# Side-chain swaps in a nanobody against a Mesorhizobium DUF2314 protein

Target, a DUF2314 domain-containing protein from an unclassified Mesorhizobium (possibly one domain of it): MSDAPRPGTGKFKLKVMVVDGNVTEHFWVIPFKRTASGFVGVLANEPEMVHNVVFGQDIEFTRDDISDWGYSRNGHQVGSFTVCVMFKKMSKEEADYMRATYGFDC

Starting nanobody, numbered sequentially along the chain: QVQLVESGGGLVQAGGSLRLSCAASGRTLSDYSTGWFRQAPGKERESVAAISRSGLVTHYADSVKGRFTISRDNSKNTVYLQMNSLKPEDTAVYYCAATTGIVITDEEVYDYWGQGTQVTVSS

Here is the predicted structure of the unmutated complex.
């Protein structure tokens, strides 16, 4: 069995930072694939603050542009590193509430 | 760091073709996305075409789609703009530019620029 889902059919996604002037907006990118110098993939949500990209656009980016990643299986999000770091700074009770309420698994 | 030099501009009749070259030195272009921009007299500079560092992502302005083709040859450290079916409205100074940014159509991410080459299309 493959360790990773097929592009376009799986739940594996990257979060990528896009800058427009003084504004940074984060986008989910799925599907994506590796390139010799990084990644190429498809923006998977509508811009709300930036004006220099559109939903569904292809982009090429490097690891330095990635802010987080996610994997959804059976309705649960896996691998949200930003959120998981925040859980280490919360009380146990707050972190347990967030995990239960929003389905995080770290 | 990277220096860019455009060539291949000139005077051509409408319907004709030109191939612009953007030769890089100092650094390899394989580390950069490359864009072609143009500025006609009295107009703002606009994106014409762009190509990602791997060559897998390209973008074209609507006004040039189907007529212009951007390509890269990393062995020659050069990016090309093949311009076919030229129109008088394509008359402009054409600039080559390089970026490490990910929005390759956004002029503001481009840090390195050539001096420009004039393209004049006569009717």
């Amino acid at each position: 069995m493959s360790d990773a889902p097929r592009p376009g059919t799986g739940k594996f996604k990257l979060k990528v930072m896009v800058v427009d002037g003084n504004v940074t907006e984060h986008f989910w990118v799925i599907p994506f694939k590796r390139t010799a110098s990084g990644f190429v993939g498809v923006l998977a949500n509508e811009p709300e603050m930036v004006h220099n990209v559109v939903f569904g656009q292809d982009i090429e980016f490097t690891r330095d542009d990635i802010s987080d990643w996610g994997y959804s299986r059976n309705g649960h999000q896996v691998g949200s590193f930003t959120v998981c770091v925040m859980f280490k700074k919360m009380s146990k009770e707050e972190a347990d509430y967030m995990r239960a309420t929003y389905g995080f698994d770290c | 760091q990277v220096q860019l030099v455009e060539s291949g501009g000139g005077l051509v009749q409408a319907g004709g073709s030109l191939r612009l070259s953007c030769a890089a030195s100092g650094r390899t272009l394989s580390d950069y996305s490359t864009g072609w921009f143009r500025q006609a007299p009295g107009k703002e500079r606009e994106s014409v075409a762009a190509i990602s560092r791997s060559g897998l992502v390209t973008h074209y302005a609507d006004s040039v789609k189907g007529r212009f083709t951007i390509s890269r040859d990393n062995s020659k450290n050069t990016v090309y703009l093949q311009m076919n079916s030229l129109k008088p409205e394509d008359t402009a100074v054409y600039y080559c530019a390089a970026t490490t940014g990910i929005v390759i159509t956004d002029e503001e991410v481009y840090d390195y620029w050539g001096q420009g080459t004039q393209v004049t299309v006569s009717s």

All structures and binding effects described here are computed predictions, not measurements.

1. The first trial is L56F/V103I. L56 in CDR2 grazes target K33, T35 and V40, and V103 in CDR3 rests against target N52 and V53. The variant is predicted to underperform the starting design, which remains the working design. It cannot be placed reliably on the target. Both swaps add bulk, so crowding at either site is possible.

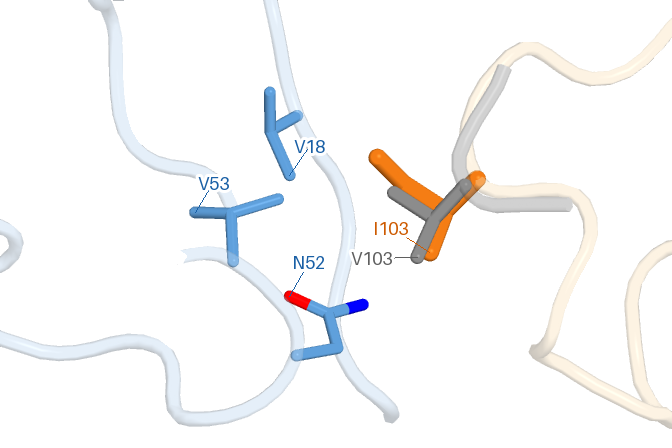
V103I beside target V18, N52 and V53, with the old side chain gray, the new one orange and target residues blue. Dashes in these pictures mark polar contacts in a single prediction; the description keeps to bonds found in a majority of the models.

2. R53K replaces a CDR2 arginine that brushes target S37, E60 and T62. Predicted binding worsens, and the swap is dropped. No dependable binding geometry emerges. Lysine keeps the charge, so arginine's broad guanidinium group may matter, although its faint contacts do not show how.

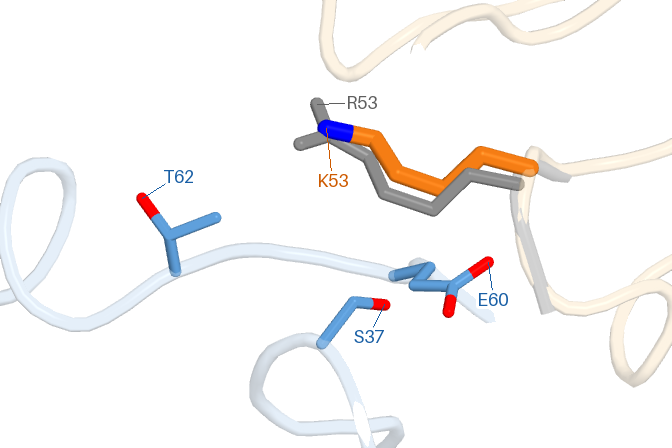
R53K with target S37, E60 and T62.

3. G55A/L56K alters G55, which skims target E60, and L56, at the edge of target K33, T35 and V40. In the model, this variant looks like a worse binder than the working design. Its placement is uncertain. Alanine may restrict the CDR2 turn, or lysine may be repelled by target K33.

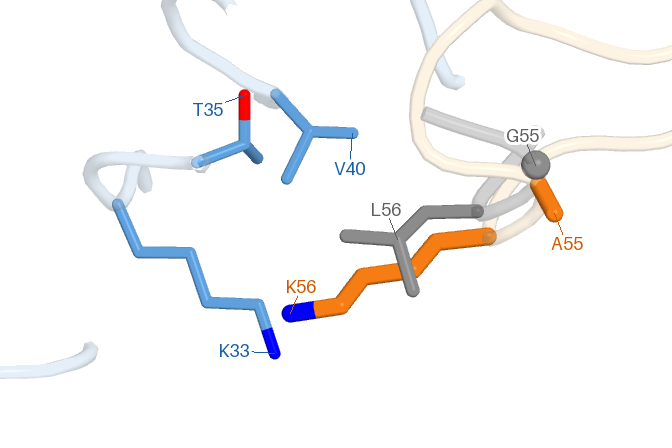
G55A/L56K near target K33, T35 and V40.

4. E108K reverses the charge of a CDR3 residue with no stable target contact. It is a predicted gain for binding and joins the working design. K108 forms a salt bridge with target D20, and binder D106 now packs against target N52. Since D106 also lies near that aspartate, the lysine probably relieves an excess of negative charge.

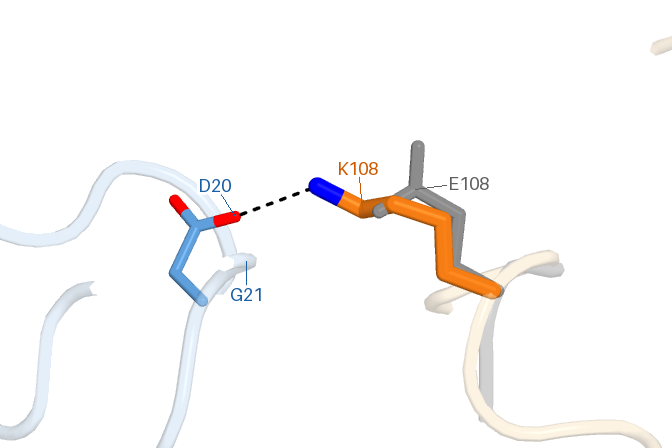
E108K with target D20 and G21.

5. R53A/S54T/L56T changes three CDR2 residues. R53 lightly touches target S37, E60 and T62, S54 hydrogen-bonds to target E60, and L56 now lies against target V40. The predicted effect is much weaker binding, and the set is discarded. The complex is poorly defined. Losing the arginine, branching at 54 or shortening the leucine could each contribute.

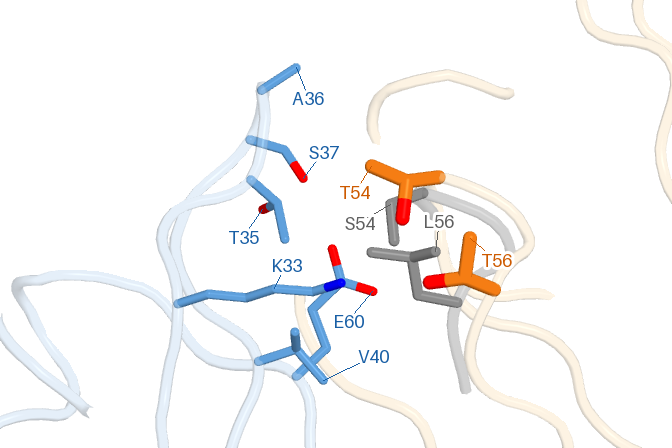
S54T and L56T, overlaid on the earlier design's pose, near target T35, V40 and E60.

6. S52T adds a methyl group to a CDR2 serine that touches and hydrogen-bonds to target E60. The model suggests that this leaves affinity about where it was, and serine is retained. T52 makes the same contacts, presumably because it keeps the hydroxyl that donates a hydrogen bond to the carboxylate.

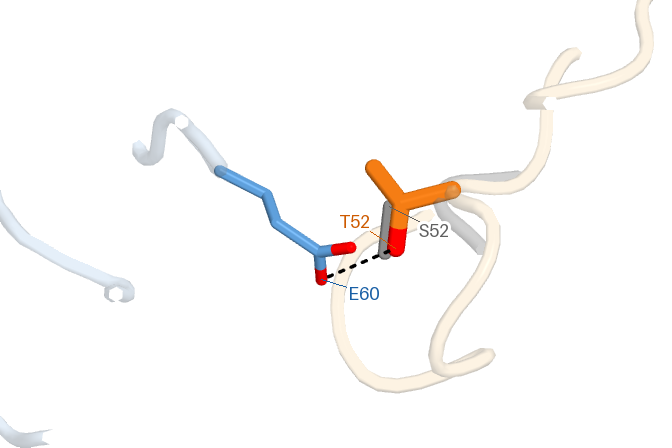
S52T with target E60.

7. V57E puts an acid in place of a CDR2 valine that sits against target V40 and D58. The variant is predicted to fall far below the working design and is set aside. No reliable pose is found. Glutamate probably suits neither nonpolar target V40 nor the negative charges of target D58 and nearby E60.

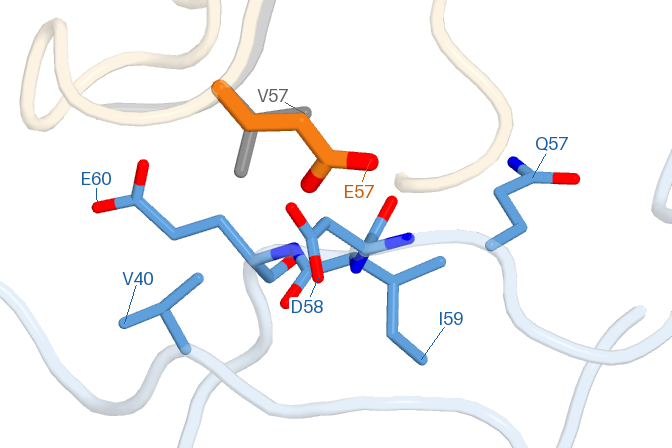
V57E, overlaid on the earlier design's pose, with target V40, D58, I59 and E60.

8. I102V/T105S trims two CDR3 side chains. I102 contacts target I59, F61 and D65, while T105 only grazes target N52. Predicted binding improves, and both swaps are carried forward. V102 keeps target I59 and D65 but lets go of F61, S105 still grazes target N52, and binder S54 now meets target T35. Smaller side chains may let the loops seat better, but neither swap can be credited alone.

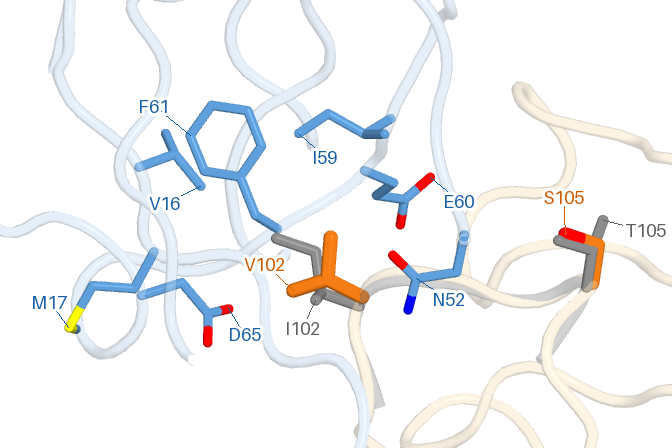
I102V/T105S with target N52, I59, F61 and D65.

9. V102L/V103S changes the valine against target I59 and D65 and its neighbor against target N52 and V53. The modelled variant looks like a far worse binder than the working design. L102 adds contacts with target V16 and F61, while S103 touches only target N52. Losing nonpolar contact with target V53 is a plausible cause, though leucine may also fit poorly.

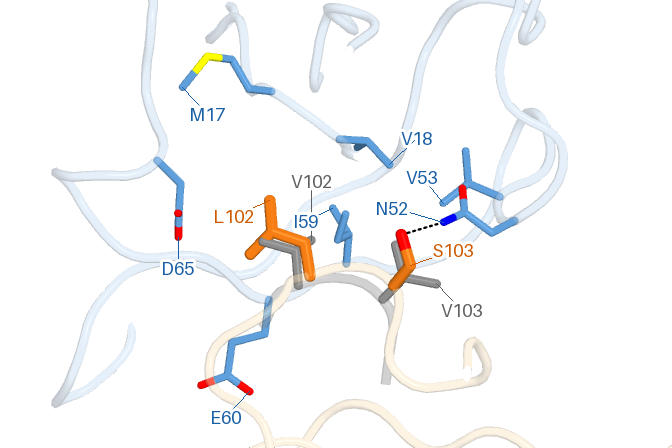
V102L/V103S near target N52, V53, I59 and D65.

10. L56F/V57T replaces L56, which leans on target V40, and V57, which now spans target V40, D58, I59 and E60. The pair is a large predicted loss for binding and is not kept. Its position on the target is unresolved. Threonine is about valine's size but brings a hydroxyl to a partly nonpolar surface, and the ring at 56 may add strain.

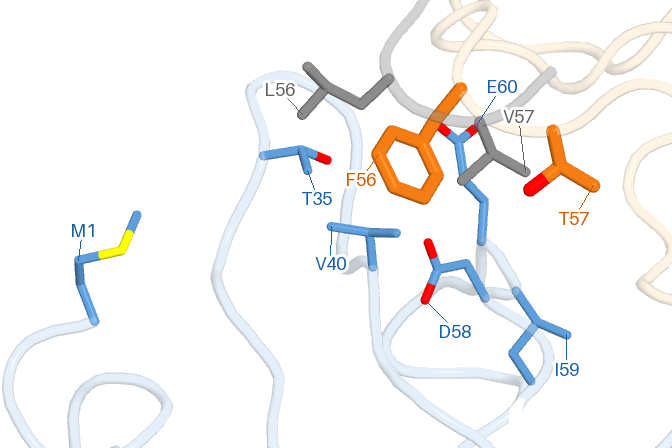
L56F/V57T with target T35, V40, D58, I59 and E60.

11. S52G/V57T removes the side chain with which S52 hydrogen-bonds to target E60 and again changes V57, over target V40 and D58 to E60. Binding is expected to become much weaker, so the working design stands. The model settles on no trustworthy arrangement. Glycine lacks the hydroxyl that serine and threonine share, but V57T could also be responsible.

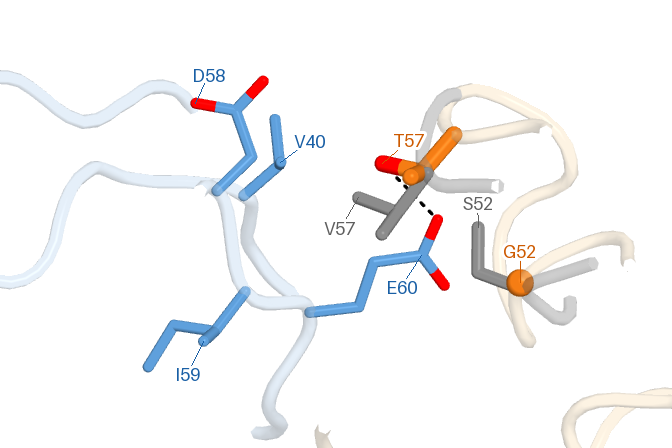
S52G/V57T with target V40, D58, I59 and E60.

12. L29I/E107I/D111A changes one CDR1 and two CDR3 residues, none in steady contact with the target. The model suggests higher affinity than before, and all three swaps enter the working design. The new residues make no steady contact either, so contacts do not explain the gain. Removing two acids might ease the approach to an acidic surface or change the shape of CDR3.

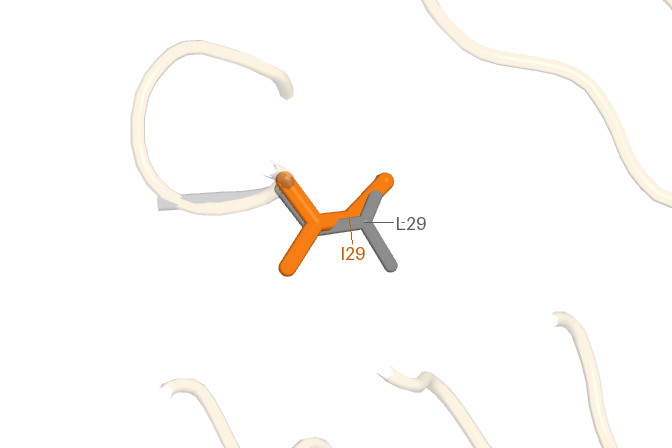
L29I, with no target residue close enough to be drawn.

13. S54I/V103N/K108R alters three contact residues. S54 touches target T35 and hydrogen-bonds to target E60, including through backbone. V103 covers target N52 and V53, and K108 pairs with target D20. The set is predicted to underperform the working design by a wide margin. No credible pose results. Arginine preserves the charge, so the lost hydroxyl at 54 and the polar group at 103 are the likelier causes.

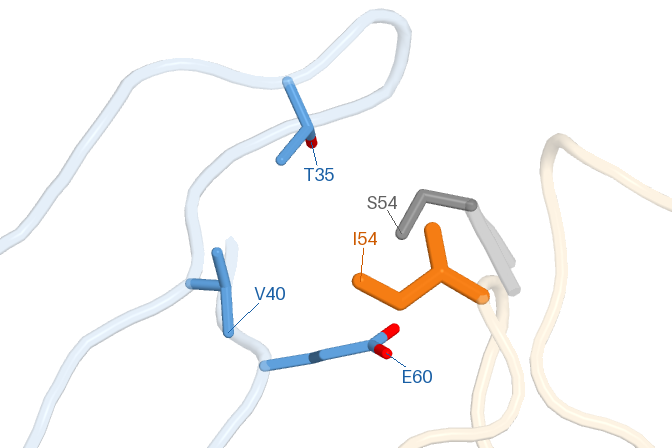
S54I with target T35, V40 and E60.

14. G55Y/L56Y/D106L replaces G55, just touching target E60, L56, on target V40, and D106, which lies close to target D20 and touches and hydrogen-bonds to target N52. Predicted binding worsens sharply, and the swaps are dropped. The binding mode is uncertain. Two tyrosines may overload the CDR2 turn, and a leucine side chain cannot hydrogen-bond.

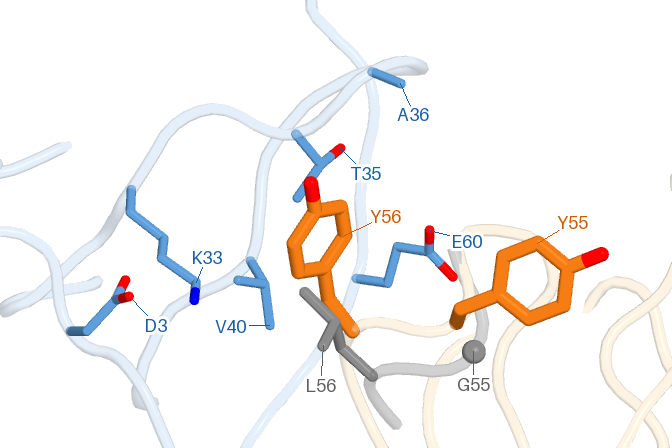
G55Y and L56Y near target K33, T35, V40 and E60.

15. G55Y/V103T changes the glycine that skims target E60 and the valine on target N52 and V53. In the prediction, it looks like a much poorer binder than the working design. Y55 finds no lasting contact. T103 touches and hydrogen-bonds to target N52 but loses V53, while binder V102 reaches target F61. As with serine, a polar group at 103 may be a poor trade, though Y55 could also distort the turn.

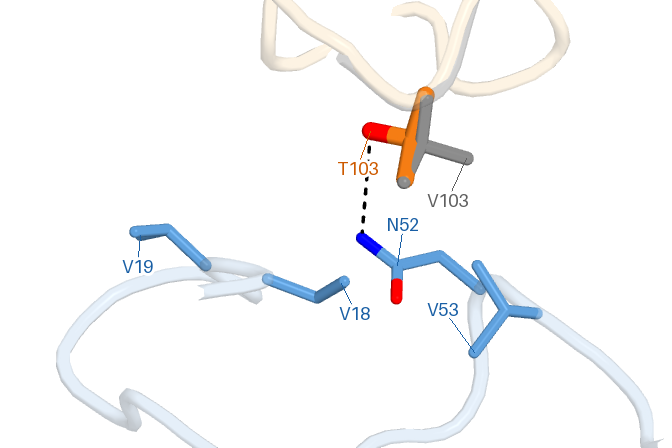
V103T with target V18, N52 and V53.

16. D106Y replaces the aspartate that hydrogen-bonds to target N52 and sits near the like charge of target D20. It is a large predicted loss for binding, and aspartate stays. Y106 lies against target D20 and hydrogen-bonds to it and to the backbone of target G21. However, its contacts with target N52 vanish, and binder K108 loses its salt bridge. The new bonds apparently do not repay those losses.

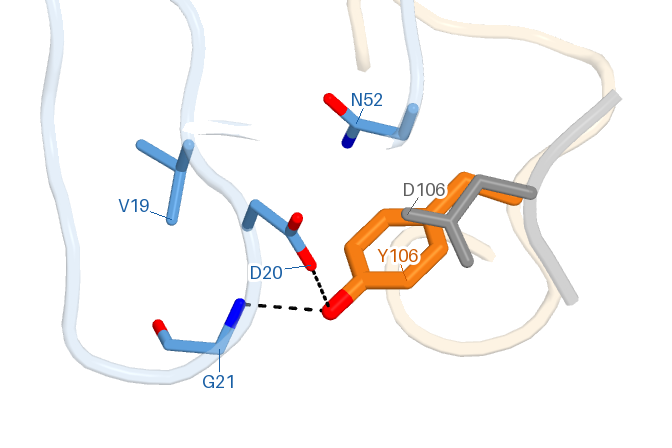
D106Y with target D20, G21 and N52.

17. I29L/L56G/V103I restores leucine at the non-contacting position 29, strips L56 from target V40 and enlarges V103 over target N52 and V53. The computed effect is far weaker binding, and none of the swaps is kept. L29 stays clear of the target, and G56 only brushes target V40 and E60. I103 adds target V18, while binder R53, V57 and V102 gain target S37, E60 and F61, respectively. These additions may not offset the missing leucine at 56, or I103 may shift the fit.

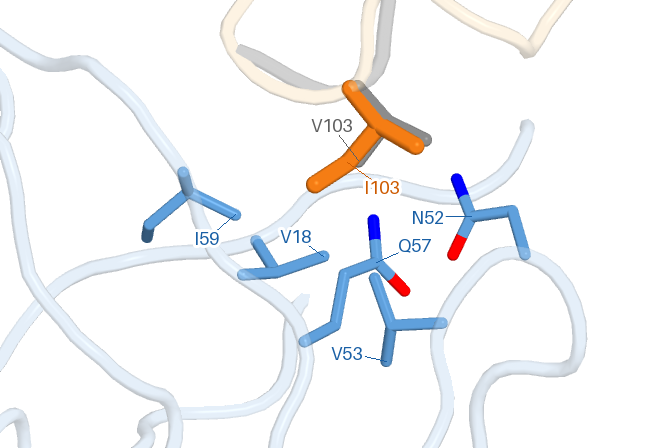
V103I with target V18, N52 and V53.

18. L56Y/K108T replaces the leucine on target V40 and the lysine paired with target D20. The model suggests lower affinity than before, leaving the working design unchanged. Y56 touches target K33 and V40, but binder V57 loses V40, and T108 makes no stable contact. The broken salt bridge probably contributes, and the tyrosine may too.

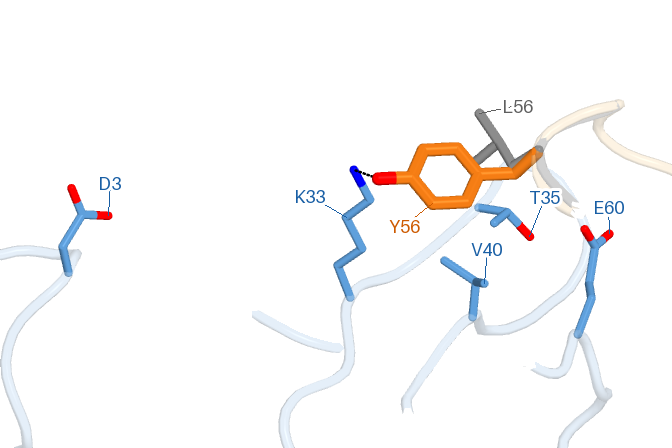
L56Y with target K33, T35 and V40.

The best design is that of trial 12, carrying L29I/I102V/T105S/E107I/E108K/D111A. It is predicted to bind far better than the starting nanobody, with moderate confidence in the modelled interface.

Final sequence: QVQLVESGGGLVQAGGSLRLSCAASGRTISDYSTGWFRQAPGKERESVAAISRSGLVTHYADSVKGRFTISRDNSKNTVYLQMNSLKPEDTAVYYCAATTGVVISDIKVYAYWGQGTQVTVSS

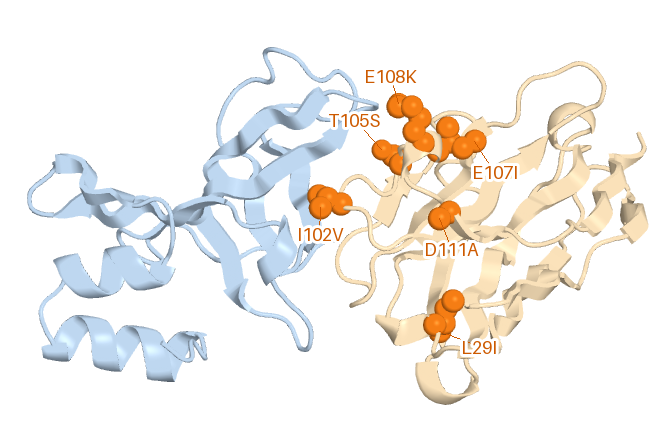
The final complex, with the target pale blue, the binder pale orange and side chains that differ from the start as orange spheres.

In CDR2, the predictions favor small hydroxyl side chains facing target E60: serine or threonine at binder position 52, and serine at 54. They also favor aliphatic L56 and V57 over target V40, with V57 extending to target D58 and I59. They support keeping binder R53 and G55, as every modelled variant changing them fares worse.

In CDR3, they favor compact nonpolar residues, V102 against target I59 and D65 and V103 against target N52 and V53, together with D106 bonded to target N52 and K108 paired with target D20. Removing the acids at binder positions 107 and 111 may also help.

The predictions argue against an acid at binder position 57 or 108, lysine at 53 and tyrosine at 106. Aromatic residues at 55 or 56 and polar ones at 103 also look unfavorable, though they appear only alongside other swaps. On this target, added contacts generally do not compensate in the modelled variants that give up established ones.